# Shaping a minibinder for a proline-tRNA ligase domain

The target is a bacterial proline-tRNA ligase class II C-terminal domain-containing protein.

Target sequence: MLASIQKALYERALNFRTRNTSDPRNYEEFKSCVEKGFAYSFWCGSAECEKNIKEETKATLRNIPLDQPSEKGNCIYCGRAADKRAYFARAY

Starting minibinder: NNMSKEELIDYLMSIVENMSMEEFVKEKDSLLDFLKNKLKDFFGEDSKILEEGFKEFKSIALDMAEAYKNGKPISQSDFILAFDYFLMQIFN

In silico complex, binder last:
């Protein structure tokens, strides 16, 4: 009972982020996602990819959470191996 | 002396980005009042967009503070993203 109440409060605290965050599978989906909210995407760590994303979509890297998933993936931009997920969104 | 939109956003984001969750929980009421008052300088006293958006953000921020106090894994990143999302909504 108490644990389920604490879980509900925690989920409520994160609700606005989770509702407005997408996990795009490819760069085309990524471009659409960042027009509406956050894209939570793998990034290879390359400043060049970050710059190209900004130039092509106006989306900037907003946050790299310290708590990273153990999964690996492919950079949303260049397709190379990536072990970091970051939040991207357009300028205001 | 009025800041531009970009200057205001950079200023407020810098404050939020440099505040730990412990500092936020300790100072939440004064911080939230400060953030709203700075945004009022830009939007005006009677902005419905600001009032409604900030009420929603404040509710999230207070839920995050409570979840953090309960030992839930709420991080500075979660708070930063909530504020960033709020700014995106009111400036778009």
């Amino acid at each position: 009972m108490l644990a389920s109440i604490q879980k509900a409060l925690y989920e409520r605290a994160l609700n606005f982020r989770t509702r407005n965050t997408s996990d795009p599978r490819n760069y085309e989906e990524f471009k659409s996602c960042v027009e509406k909210g956050f894209a939570y995407s793998f990034w290879c760590g390359s400043a060049e990819c970050e710059k190209n994303i900004k130039e092509e979509t106006k989306a900037t890297l907003r946050n790299i959470p310290l708590d990273q998933p153990s999964e690996k993936g492919n950079c949303i931009y260049c397709g190379r191996a990536a072990d970091k997920r970051a939040y991207f969104a357009r300028a205001y | 002396n009025n800041m531009s939109k970009e200057e205001l956003i950079d200023y407020l984001m810098s404050i939020v980005e440099n505040m730990s969750m412990e500092e936020f929980v300790k100072e939440k009421d004064s911080l939230l009042d400060f953030l709203k008052n700075k945004l009022k300088d830009f939007f005006g006293e009677d902005s419905k967009i600001l009032e409604e958006g900030f009420k929603e953000f404040k509710s999230i921020a207070l839920d995050m503070a409570e979840a953090y106090k309960n030992g839930k894994p709420i991080s500075q990143s979660d708070f930063i993203l909530a504020f960033d999302y709020f700014l995106m909504q009111i400036f778009n």

All structures and binding outcomes here are computed predictions, not measurements.

## Around the target's Tyr92

Q: Should Leu87→Met, in the binder's fourth helix, go into affinity maturation?

A: No; it is predicted to undermine binding relative to the starting design. Leu87 rests against the target's Tyr92, whereas the methionine variant has no reliably predicted position on the target. Both side chains are hydrophobic, so leucine's branched, less flexible shape may be what suits the aromatic ring.

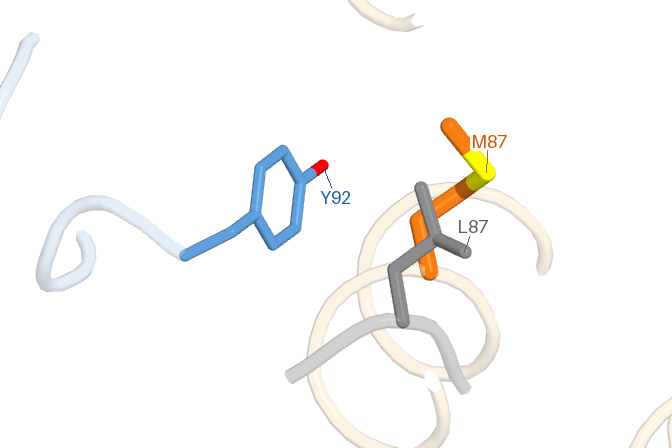
Leu87→Met beside target Tyr92, with the old side chain in gray, the new one in orange and the target in blue. Dashes in these pictures mark polar contacts in a single prediction; the text follows the consensus of the predictions, so the two can differ.

Q: Is Met13→Val, in the binder's first helix, harmful or helpful to the complex?

A: Harmful, by a large predicted margin. Met13 only grazes the target's Tyr92, yet with valine the binder's placement becomes uncertain. So faint a contact does not explain the loss; perhaps the longer methionine supports the binder's own fold.

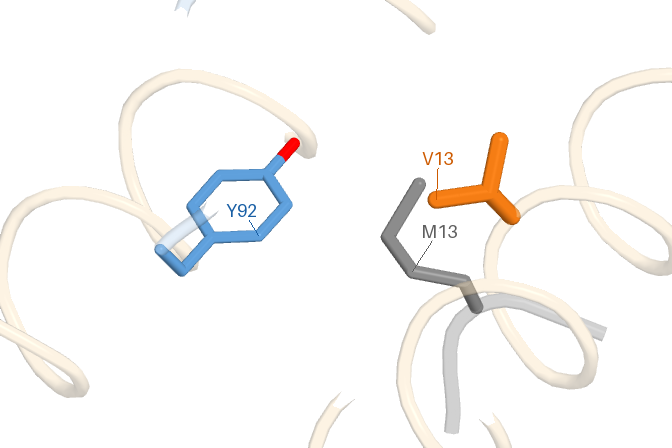
Met13→Val, shown with target Tyr92.

Q: Is Met88→Ser, in the binder's fourth helix, a gain, a loss or neutral for binding?

A: A large predicted loss. Met88 nestles against the target's Phe38, Ala89 and Tyr92, and no convincing complex emerges with serine. A short, polar side chain probably cannot cover this hydrophobic patch.

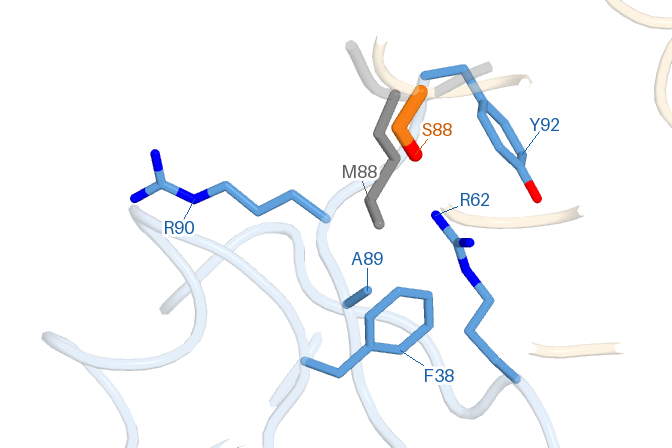
Met88→Ser among target Phe38, Arg62, Ala89, Arg90 and Tyr92.

Q: Does Asp84→Trp, on the same binder helix, belong in affinity maturation?

A: No; it is expected to weaken binding severely. Asp84 forms a salt bridge with the target's Arg62, hydrogen-bonds to Tyr92 and lies against both Tyr92 and Phe38. Tryptophan removes the negative charge and adds considerable bulk, either of which could explain why this variant cannot be placed with confidence.

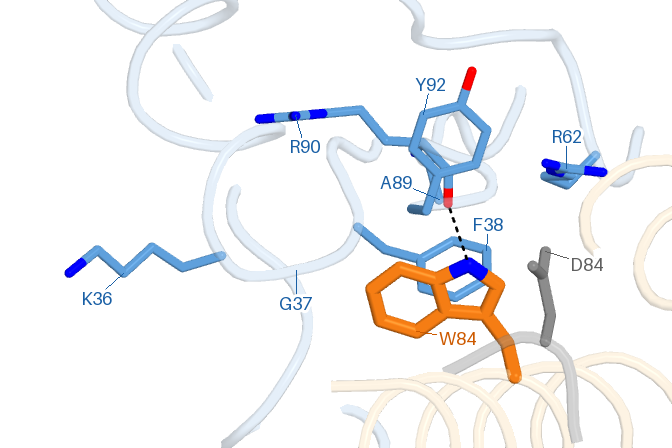
Asp84→Trp with nearby target residues, including Phe38, Arg62 and Tyr92.

## The target's Arg19 and Tyr92

Q: Does Glu56→Thr, in the binder's third helix, help or harm the complex?

A: It harms it, according to the prediction. Glu56 pairs with the target's positively charged Arg19, and with threonine the binding arrangement is unclear. Threonine is shorter, uncharged and less comfortable in a helix, so the cost may go beyond that particular salt bridge.

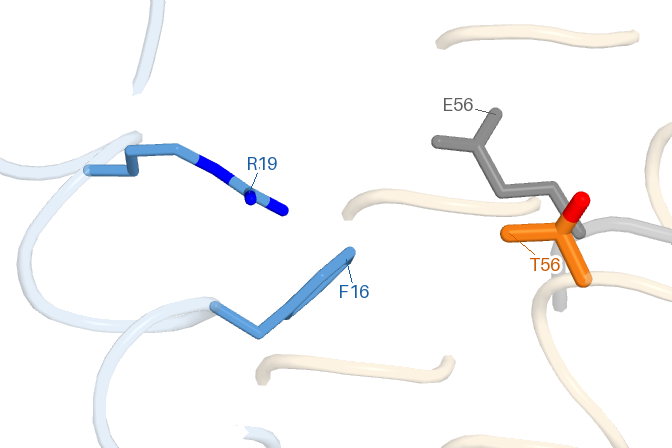
Glu56→Thr, shown with target Phe16 and Arg19.

Q: How should Ile9→Tyr, in the binder's first helix, be labelled: gain, loss or neutral?

A: Loss, and the computed drop is large. Ile9 sits against the target's Tyr92, while the tyrosine variant yields no dependable complex. A larger ring may crowd a space that isoleucine already fills. The starting sequence remains the best design so far.

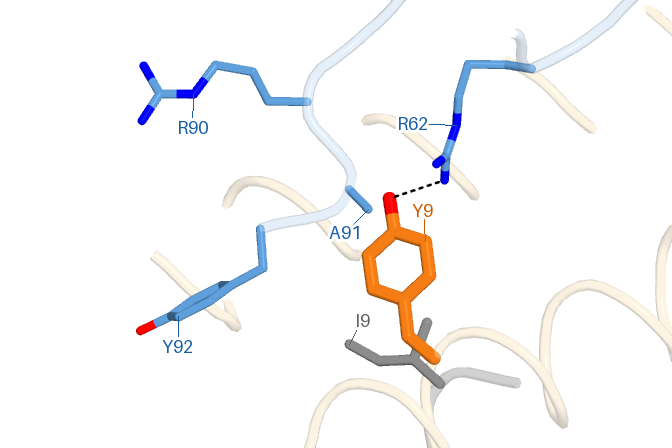
Ile9→Tyr near target Arg62, Arg90, Ala91 and Tyr92.

## Along the target's N-terminal helix

Q: Should Ile74→Leu, in the loop between the binder's third and fourth helices, be taken forward?

A: No; modelled binding gets worse. Isoleucine touches the target's Tyr10 and Leu14, but leucine keeps only Tyr10. The side chains are the same size and branch at different points, which suggests that shape matters here as well as hydrophobicity.

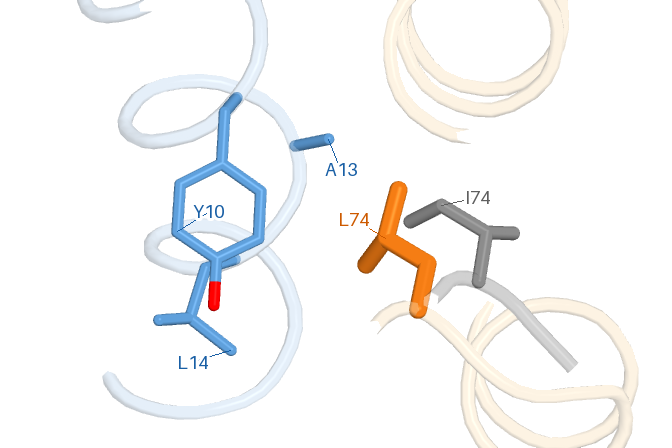
Ile74→Leu beside target Tyr10, Ala13 and Leu14.

Q: Is Ile60→Leu, in the binder's third helix, harmful or helpful?

A: Helpful in the prediction, and this becomes the best design so far. Leu60 retains isoleucine's contact with the target's Phe16 and also reaches Arg12. Its shape may fit better between the aromatic ring and arginine's long carbon stem.

The surroundings adjust too. Binder Asp63 shifts from target Ala13 to Leu9, binder Ile74 shifts from target Leu14 to Ala13, and the backbone of binder Pro73 gains a hydrogen bond with target Arg17. The salt bridge from binder Glu56 to target Arg19 disappears, so neither that pairing nor the Leu14 contact appears indispensable.

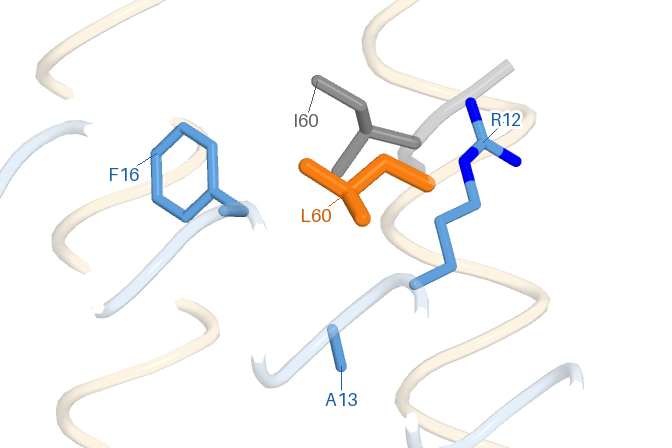
Ile60→Leu with target Arg12, Ala13 and Phe16.

Q: With Leu60 in place, is Lys72→Tyr, in the loop after the binder's third helix, a gain, a loss or neutral?

A: A large predicted gain. Lysine touches only the target's Tyr10 at this stage, while tyrosine lies along Gln6, Lys7 and Tyr10, although binder Ile74 lets go of target Ala13. The broad ring probably covers the helix surface better, and removing a positive charge near target Lys7 may also help. The best design so far now carries both Leu60 and Tyr72.

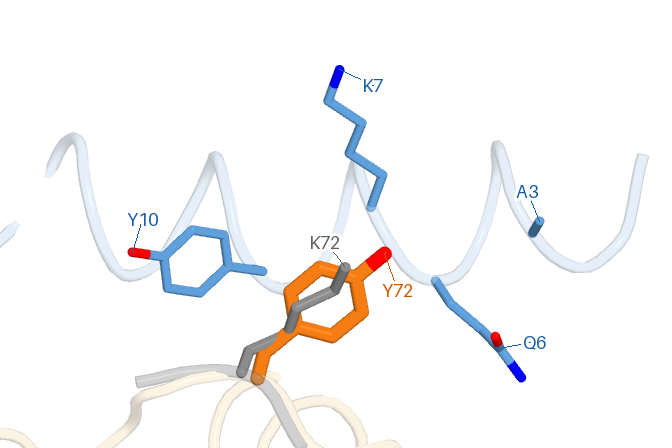
Lys72→Tyr alongside target Ala3, Gln6, Lys7 and Tyr10.

## The binder's first and third helices and its tail

Q: Should Glu17→Lys, in the binder's first helix, go into affinity maturation?

A: Optional; predicted binding is about the same. Glutamate just brushes the target's Arg62, whereas lysine hydrogen-bonds to that residue's backbone. The new bond may be offset by bringing a positive charge toward arginine. The binder keeps Glu17.

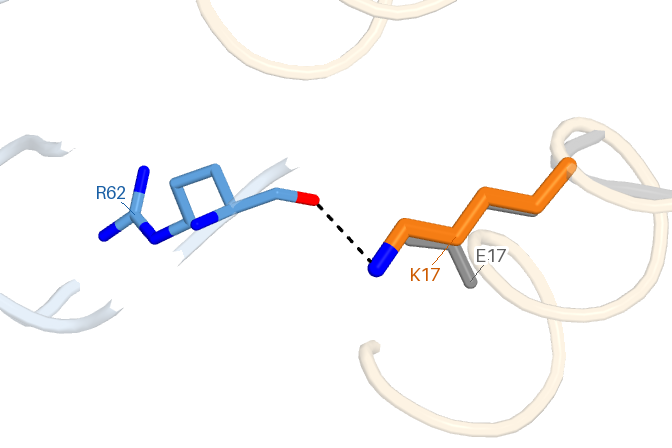
Glu17→Lys next to target Arg62.

Q: Does Glu66→Pro, in the binder's third helix, harm or help the complex?

A: It is predicted to harm it, so Glu66 stays. Proline still touches the target's Leu9, but farther along the helix binder Ser59 loses its hydrogen bonding to target Arg12, and binder Leu60 also parts from that arginine. Proline lacks the backbone hydrogen that helps hold a helix together, so a distortion could be spreading from the replacement.

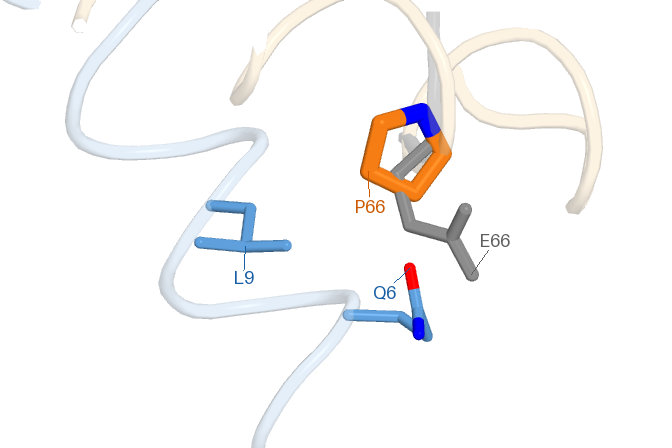
Glu66→Pro, shown with target Gln6 and Leu9.

Q: Which label fits Glu6→Lys, in the binder's first helix: gain, loss or neutral?

A: Neutral, as modelled, and it is not carried forward. Neither side chain makes lasting contact with the target, which probably explains why reversing the charge is tolerated. Elsewhere, binder Ala67 meets target Leu9 and binder Met88 gains packing and a backbone hydrogen bond with target Arg90, while binder Asn70 loses its hydrogen bond to target Gln6.

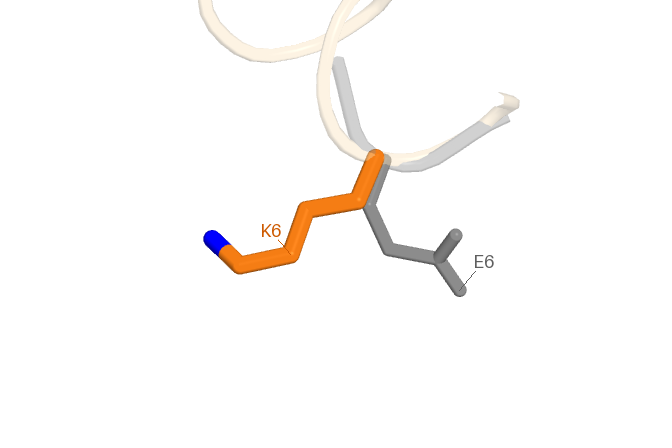
Glu6→Lys, with no target residue close enough to draw.

Q: Is Ile15→Lys, also in the binder's first helix, worth including in affinity maturation?

A: It is optional; computed binding hardly changes, and Ile15 is retained. The position does not consistently engage the target with either residue. The hydrogen bond between binder Asn70 and target Gln6 again drops out, suggesting that it contributes little.

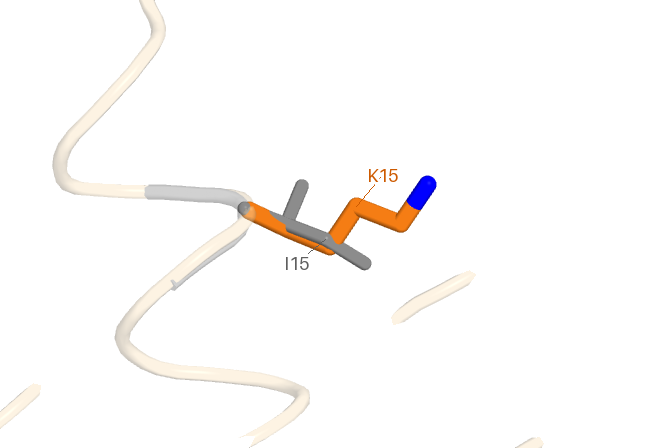
Ile15→Lys, with no target residue within drawing range.

Q: Is Asn92→Thr, at the binder's C-terminus, harmful or helpful?

A: Neither; the prediction is roughly neutral, and Asn92 stays. Asparagine skims the target's Arg90, and threonine finds no regular partner. Binder Ala67 picks up target Leu9, while binder Asn70 loses its hydrogen bond to target Gln6. The binder's terminal side chain seems to matter little.

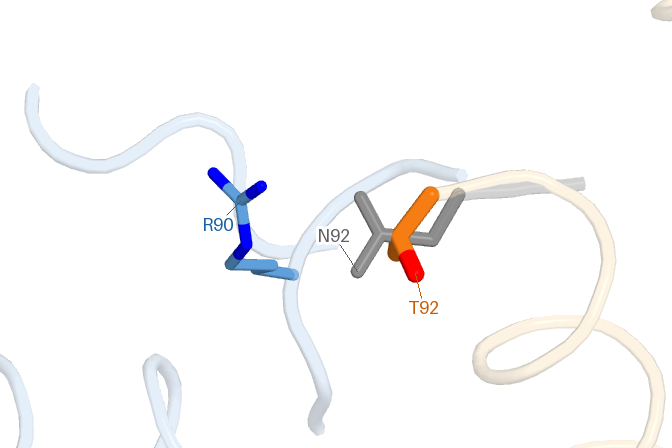
Asn92→Thr near target Arg90.

## The binder's fourth helix against the target's strands

Q: Does Asp84→Arg, in the binder's fourth helix, count as a gain, a loss or neutral?

A: A large predicted loss, so Asp84 stays. Its salt bridge with the target's Arg62 gives way to neighboring positive charges, and its hydrogen bond to Tyr92 vanishes. Arginine does touch target Phe38, Ala89 and Arg90, hydrogen-bonding to the Arg90 backbone, and binder Lys5 reaches target Tyr92. However, binder Tyr85, Leu87 and Met88 lose contact with target Phe38, Tyr92 and Ala89, respectively. Together with the tryptophan trial, this suggests that the site favors a small, acidic side chain.

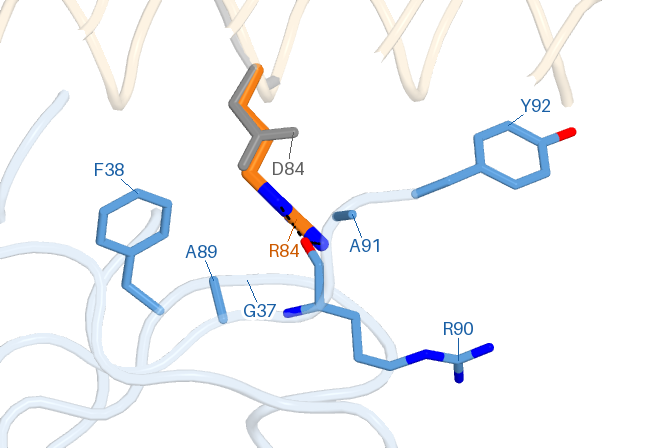
Asp84→Arg, with the old binder overlaid on the new pose, near target residues including Phe38, Ala89, Arg90 and Tyr92.

Q: Should Ser77→His, near the start of the binder's fourth helix, go into affinity maturation?

A: No; predicted binding is far worse, and Ser77 stays. Serine hydrogen-bonds to the target's Asn63 and touches Pro65. Histidine keeps these interactions, adds a hydrogen bond to target Tyr87 and presses against Asn63 and Tyr87. Binder Leu81, Tyr85 and Met88 also gain interactions with target Arg17, Asn20 and Arg90, respectively.

Against that, binder Pro73 loses its backbone hydrogen bond to target Arg17, and binder Ile80 separates from target Asn63. The contacts alone do not explain so large a drop, though the bigger ring may change how the helix sits.

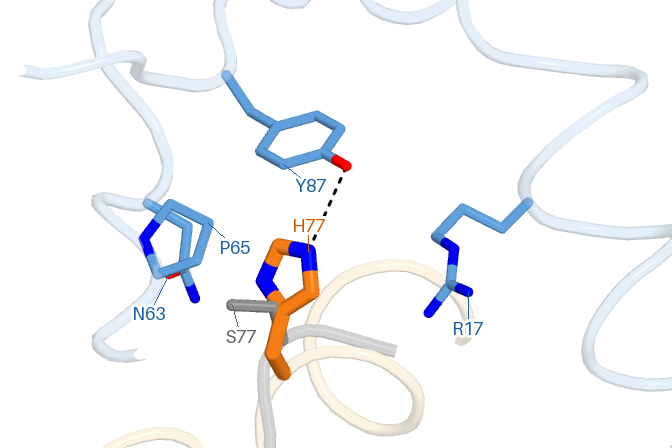
Ser77→His among target Arg17, Asn63, Pro65 and Tyr87.

## The whole interface

The best design overall combines Ile60→Leu and Lys72→Tyr. It is predicted to bind far better than the starting design, with a confidently modelled interface.

Final sequence: NNMSKEELIDYLMSIVENMSMEEFVKEKDSLLDFLKNKLKDFFGEDSKILEEGFKEFKSLALDMAEAYKNGYPISQSDFILAFDYFLMQIFN

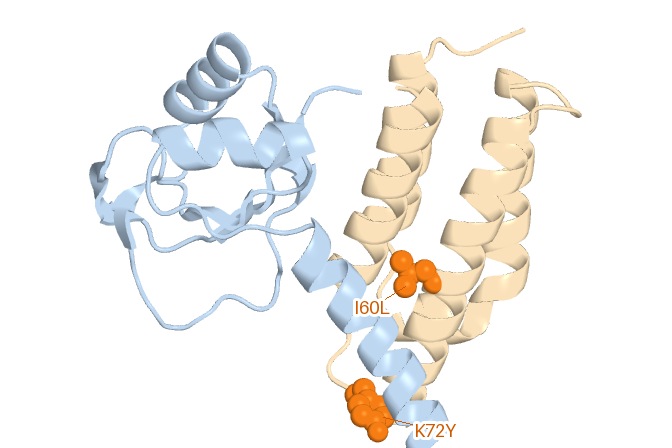
The final complex, with the target in pale blue, the binder in pale orange and the replaced side chains, Leu60 and Tyr72, as orange spheres.

Along the target's N-terminal helix, the predictions favor well-shaped packing residues on the binder: tyrosine at 72 across target Gln6, Lys7 and Tyr10, leucine at 60 against target Arg12 and Phe16, and isoleucine at 74 beside target Tyr10. Leucine and isoleucine are not interchangeable here, since each is preferred at a different site. Glutamate is also favored over threonine at binder position 56, where it pairs with target Arg12 in the final complex.

Around the target's Phe38 and Tyr92, the predictions favor keeping the binder's hydrophobic Ile9, Met13, Leu87 and Met88. They also favor the compact, acidic Asp84 opposite target Arg62, and the small, polar Ser77 at target Asn63.

The replacements tried at binder positions 6, 15, 17 and 92 make little predicted difference. The changes to avoid, as modelled, are bulky rings at 9, 77 and 84, a positive charge at 84, shorter side chains at 13 and 88, and proline at 66 within the third helix.